# Tuning a nanobody against a DUF6966 protein

The surface this nanobody covers is mostly helical, with a run of acidic side chains, two phenylalanines and an asparagine on a nearby loop. It belongs to a DUF6966 domain-containing protein from Candidatus Berkiella cookevillensis. Every structure and binding verdict here comes from computation, not measurement.

Target: MCKRRKVTQSEEMIKIIKEIMILIEYDYIGKENRYYKYFEIVLERLNKPHDLKKMVKELRGLFGGMGTFNDFLLHKDLVTLLIEENDRLEEQKENLFSLCEEILGSDFK

Starting nanobody: QVQLVESGGGLVQAEGSLRLSCLVSGDTSNVKSMGWYRQAPGKQREFVARISSTGRTRYADSVRGRFTISKDNSKKTLYLQMGSLQPEDTAVYYCRLFQNGIYWGQGTQVTVSS

Predicted starting complex, target first:
Amino acid sequence: MCKRRKVTQSEEMIKIIKEIMILIEYDYIGKENRYYKYFEIVLERLNKPHDLKKMVKELRGLFGGMGTFNDFLLHKDLVTLLIEENDRLEEQKENLFSLCEEILGSDFK
Amino acid sequence: QVQLVESGGGLVQAEGSLRLSCLVSGDTSNVKSMGWYRQAPGKQREFVARISSTGRTRYADSVRGRFTISKDNSKKTLYLQMGSLQPEDTAVYYCRLFQNGIYWGQGTQVTVSS
Repeated sequence: MCKRRKVTQSEEMIKIIKEIMILIEYDYIGKENRYYKYFEIVLERLNKPHDLKKMVKELRGLFGGMGTFNDFLLHKDLVTLLIEENDRLEEQKENLFSLCEEILGSDFK
Repeated sequence: QVQLVESGGGLVQAEGSLRLSCLVSGDTSNVKSMGWYRQAPGKQREFVARISSTGRTRYADSVRGRFTISKDNSKKTLYLQMGSLQPEDTAVYYCRLFQNGIYWGQGTQVTVSS
């Protein structure tokens, strides 16, 4: 048997979420950030038996308008944006959305 | 809502150049990034280039130095300048926009003959 195998959608989602959580740690609030704590819970669920499609349906709320994860930005302090880290965070938001669309298709919206 | 229409594809000889355009219409007040992806026959769609709202660019390793992404906000148009084209660049090229979700254009065929 080959030891190397295809990455599952759940494993890909875990990778993206871990990268998002690392980026959130740059924010001046750090691990106390509500999105860090939210993604910790999602990550725990992904590491146990789970219904991936049901979980992805729950993630739809991240990508709404004002007040959602989609408009969350990283700050060095109360007034200073972290430009490079936010650019990377936006890329990971896009990657997460794309994977969710792959999993649910038209139902993700 | 948001619509993307690509143009500028076609047939070109190896080492040639093409410029792709992507016209954006609809509500673009919260655009986070725009980019180009491509899909060759029998392959998965792959990343080519991305430009962020602040103008930072990223490229796939296979196109770095040969392709340039740019945008003209006044014309609501994203560009991909493709130089030193090779047969392996043959693909359908798709414009992609990210804001509250991901939006795709219909694609434009690029064929590079040897």

Numbering is sequential along each chain rather than by an antibody scheme. Each variant mutates the incumbent, the best nanobody so far.

## R56H/R58D

In CDR2, Arg56 rests against target Asp87, and Arg58 forms a salt bridge with target Glu91. The variant is predicted to bind much more weakly. No reliable pose emerges, but placing an aspartate opposite Glu91 plausibly turns attraction into repulsion.

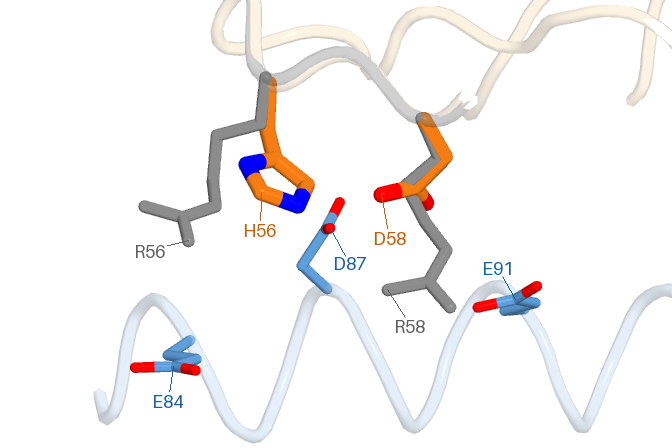
R56H/R58D overlaid on the earlier pose, with old side chains gray, new ones orange and target Glu84, Asp87 and Glu91 blue. Only one of the repeated predictions is pictured each time, with dashes for its possible hydrogen bonds; the text follows the consensus of the predictions, so the two can differ.

## F98L/G101L

In CDR3, Phe98 lies against target Lys93, Glu94 and Phe97, while Gly101 grazes Phe97. Two leucines here are expected to hurt. Their placement is uncertain, so lost aromatic surface and crowding at 101 are only candidate explanations.

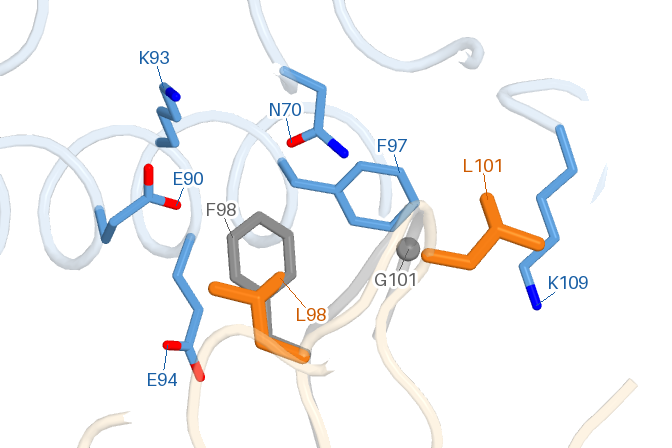
F98L/G101L overlaid on the earlier pose, near target Lys93, Glu94 and Phe97.

## R56S/N100G

Arg56 contacts target Asp87, and Asn100 in CDR3 brushes target Phe63, Gly64, Asn70 and Phe97. This pair is predicted to destabilize the complex. There is no dependable pose, though serine may lack reach and glycine may loosen the loop.

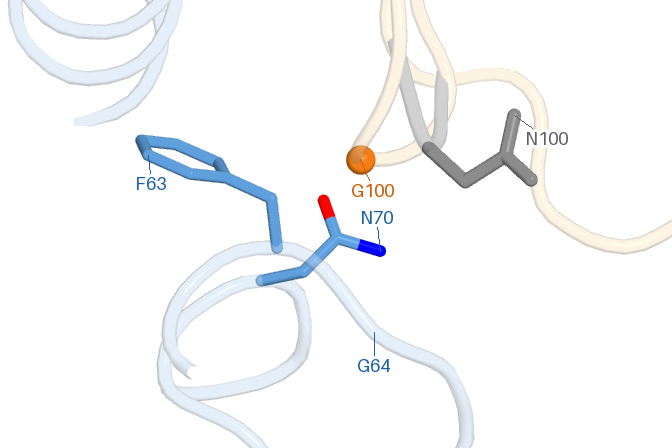
N100G beside target Phe63, Gly64 and Asn70.

## Q99L/I102L

In CDR3, the backbone of Gln99 hydrogen-bonds to target Asn70, and Ile102 sits on target Phe97 and Ser98. Predicted binding is essentially unchanged, so the starting design stays.

Both leucines preserve those contacts, and binder Arg50 gains a salt bridge to target Glu91. Position 99 probably tolerates leucine because its backbone bond survives.

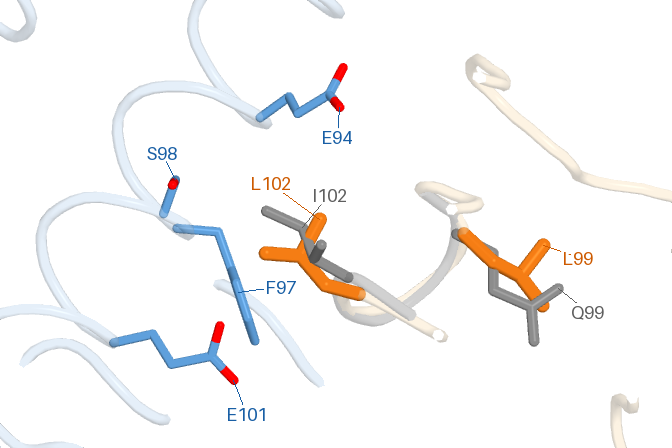
Q99L/I102L with target Glu94, Phe97 and Ser98.

## S52H/G101V

Ser52 in CDR2 only skims target Asp87, as Gly101 does target Phe97. With both enlarged, the nanobody is predicted to bind more weakly. It cannot be placed confidently; perhaps one or both sites lack room.

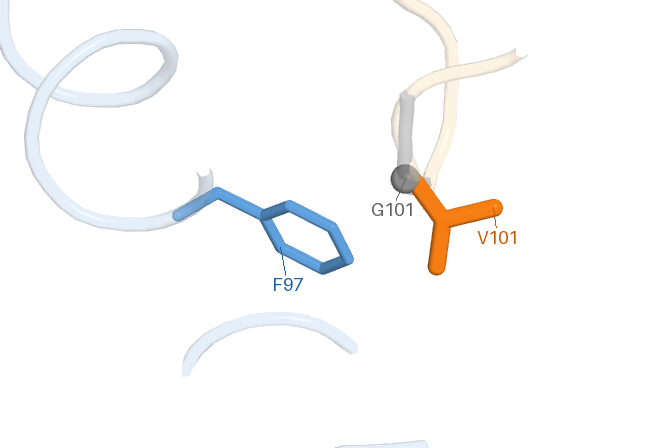
G101V overlaid on the earlier pose, beside target Phe97.

## R50K/F98W

Arg50 in CDR2 touches target Glu91 and pairs with Glu94, while Phe98 covers target Lys93, Glu94 and Phe97. The variant is predicted to bind more tightly and becomes the incumbent.

Lys50 keeps the Glu94 salt bridge. Trp98 retains the old packing, reaches target Phe63, and hydrogen-bonds to target Glu90 at both backbone and side chain. The larger ring and its NH donor seem suited to this partly aromatic, partly acidic patch, although lysine may share the credit.

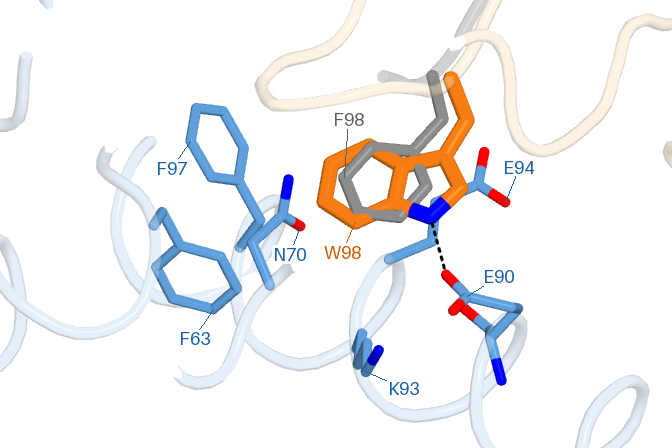
F98W among target Phe63, Glu90, Lys93, Glu94 and Phe97.

## K32H/R56N

Lys32 in CDR1 bonds to the backbone of target Asn70 and pairs with Glu90, despite the target's like-charged Lys93 nearby. Arg56 now forms a salt bridge with target Asp87. Replacing both is expected to hurt badly. No trustworthy pose results, but removing two positive charges facing an acidic surface is a likely cause.

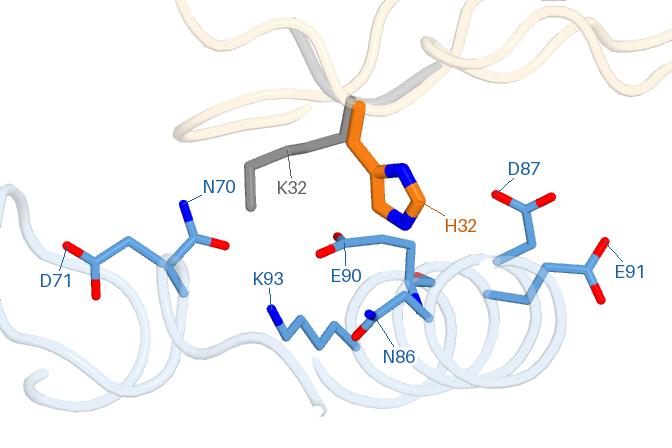
K32H overlaid on the earlier pose, near target Asn70, Glu90 and Lys93.

## T54S/R96K

Thr54 in CDR2 lightly contacts target Ile83 and Asp87; Arg96 in CDR3 lies against target Glu94 in a salt bridge. These mutations are predicted to stabilize the complex, and both carry forward.

Ser54 gains a hydrogen bond to Asp87, and Lys96 keeps the bridge. Dropping threonine's methyl may let the hydroxyl aim better, though the two effects are not separated.

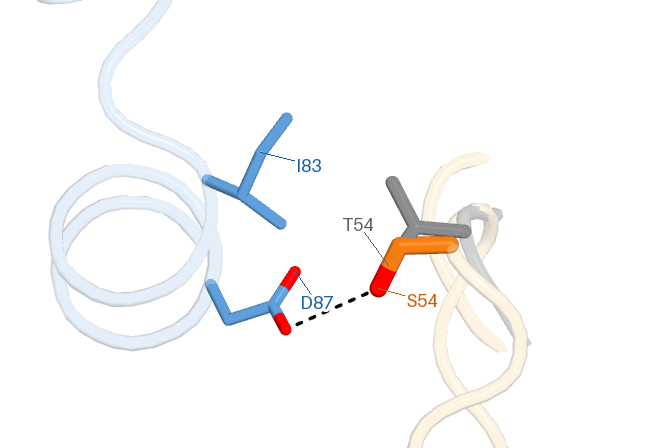
T54S beside target Ile83 and Asp87.

## V31W/R56N

Val31 in CDR1 has no consistent target contact, while Arg56 pairs with target Asp87. The combination is expected to help, making it the new incumbent.

Asn56 hydrogen-bonds to target Glu84 and Asp87, suggesting that a neutral amide can replace the charge here. Trp31 also lacks a steady partner, so contacts do not explain any contribution from it.

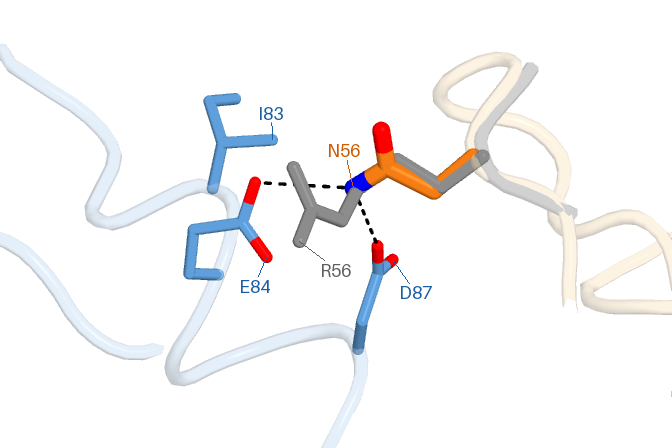
R56N with target Ile83, Glu84 and Asp87.

## G101S/I102L

Gly101 grazes target Phe97, and Ile102 now spans target Glu94, Phe97 and Ser98. This variant is predicted to bind more weakly. Ser101 presses against Phe97 and Leu102 keeps the same partners, so the contacts offer no clear explanation. The loop may need a backbone shape that favors glycine.

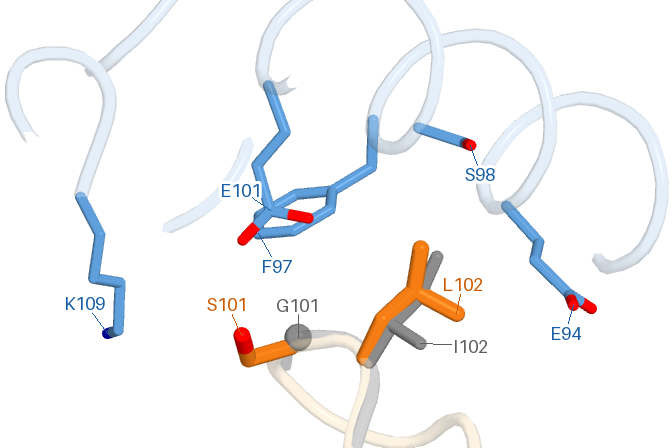
G101S/I102L near target Glu94, Phe97 and Ser98.

## K32H/N100G

Lys32 engages target Asn70 and Glu90, while Asn100 skims target Phe63, Asn70 and Phe97. Together the mutations are predicted to destabilize the complex.

His32 hydrogen-bonds to Glu90 but loses the salt bridge and the Asn70 bonds. Gly100 gains a backbone bond to Asn70 as binder Gln99 loses its own. Shorter and mostly neutral, histidine probably cannot do both of lysine's jobs.

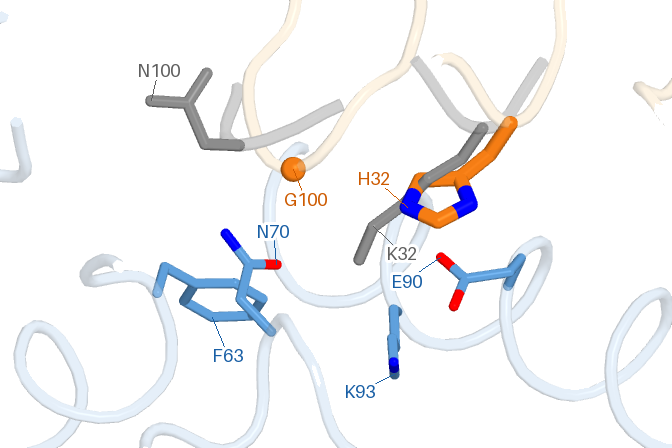
K32H/N100G with target Phe63, Asn70, Glu90 and Lys93.

## R58Q/G101L

Arg58 pairs with target Glu91, and Gly101 just reaches target Phe97. The resulting nanobody is predicted to bind far more weakly. Its pose is unresolved, but lost charge at 58 and added bulk at 101 both echo earlier setbacks, and either could be responsible.

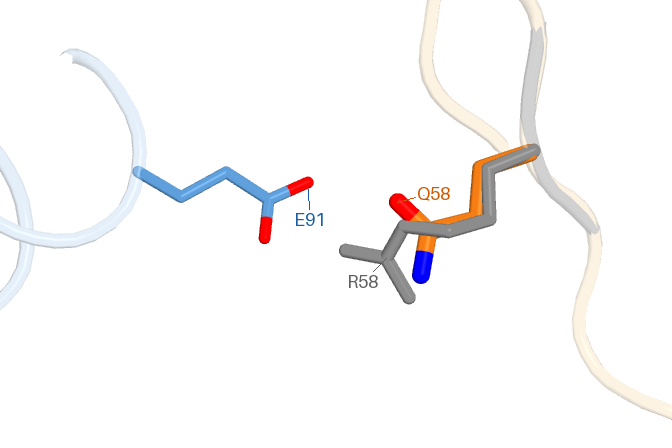
R58Q overlaid on the earlier pose, beside target Glu91.

## Q99N/I102L

Gln99 holds target Asn70 through its backbone, and Ile102 covers target Glu94, Phe97 and Ser98. The swaps are expected to hurt severely.

Asn99 loses that bond, binder Asn100 gains one to Asn70, and binder Trp98 loses its bond to the backbone of target Glu90. Leu102 keeps its contacts. Since Q99L/I102L is neutral in the starting design, a loop shift caused by Asn99 seems plausible.

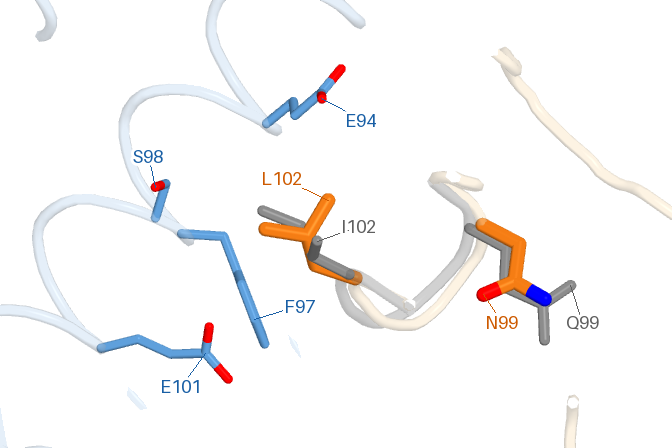
Q99N/I102L with target Glu94, Phe97 and Ser98.

## K32N/W98M

Lys32 links target Asn70 and Glu90. Trp98 also bonds to Glu90 and nestles among target Phe63, Lys93, Glu94 and Phe97. Changing both is predicted to destabilize the complex greatly.

The nanobody adopts a different pose, with Asn32 against target Ile83 and Met98 against target Asn86 and Glu90. The original pair probably helps fix its orientation.

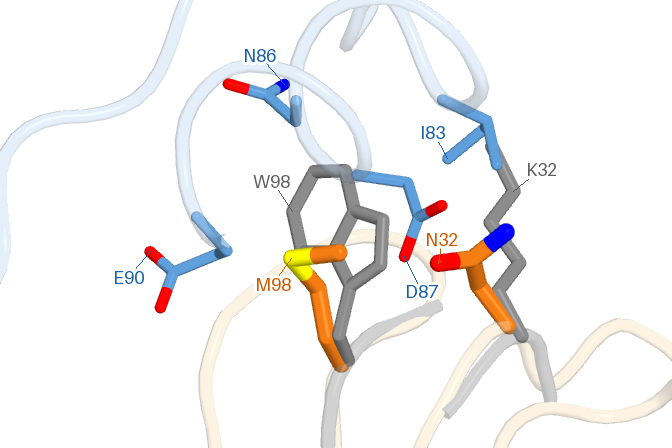
K32N/W98M with the old binder overlaid on the new pose, near target Ile83, Asn86, Asp87 and Glu90.

## K50R/K96R

Lys50 bridges target Glu91 and Glu94, and Lys96 also pairs with Glu94. Restoring both arginines is expected to hurt.

Arg96 keeps Glu94, but Arg50 pairs only with Glu91. Binder Ser33 gains a hydrogen bond to Glu94, and binder Arg58 settles against Glu91. The lysines are thus favored as a pair, perhaps because Lys50 serves both glutamates.

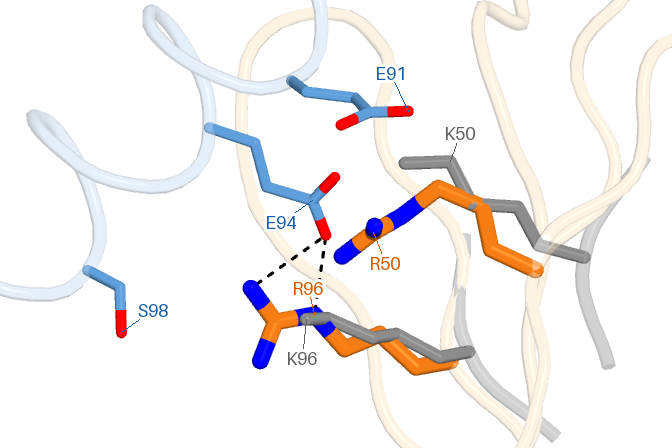
K50R/K96R with target Glu91, Glu94 and Ser98.

## N100V/G101W

Asn100 brushes target Phe63, Asn70 and Phe97, and Gly101 grazes that same Phe97. The variant is predicted to bind much more weakly. No convincing pose is found; a branched residue beside a bulky ring may distort CDR3.

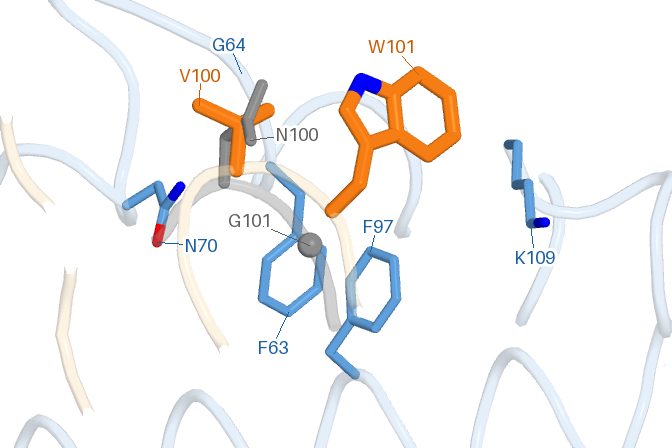
N100V/G101W near target Phe63, Gly64, Asn70 and Phe97.

## What this target wants

The best design carries V31W/R50K/T54S/R56N/R96K/F98W. It is predicted to bind much more tightly than the start, with a confidently modelled interface.

Final nanobody: QVQLVESGGGLVQAEGSLRLSCLVSGDTSNWKSMGWYRQAPGKQREFVAKISSSGNTRYADSVRGRFTISKDNSKKTLYLQMGSLQPEDTAVYYCKLWQNGIYWGQGTQVTVSS

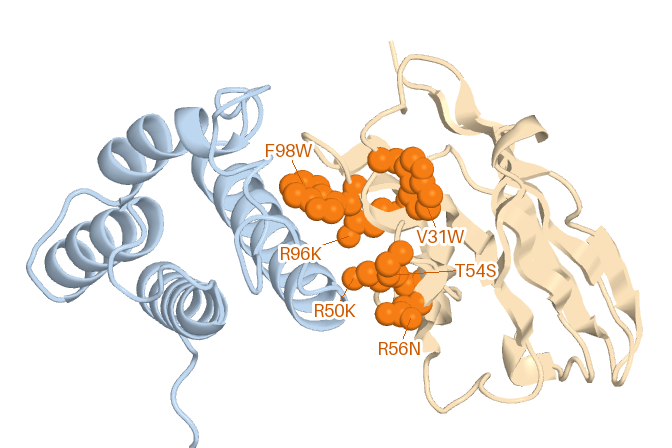
The final complex, with the target pale blue, the binder pale orange and mutated side chains as orange spheres.

The predictions favor positive charges facing the target's glutamates: Lys32 at Glu90, Arg58 at Glu91, Lys50 at Glu91 and Glu94, and Lys96 at Glu94. Around target Asp87 they favor small hydrogen-bond donors, namely Ser52, Ser54 and Asn56. In CDR3, they favor tryptophan at 98 against target Phe63 and Phe97, an aliphatic side chain at 102, and a backbone at 99 positioned to bond with target Asn70.

They disfavor removing the charge at binder positions 32 or 58, shrinking the aromatic at 98, putting asparagine at 99, and replacing Asn100 or Gly101. Because every variant changes two residues, these single-position preferences remain inferences.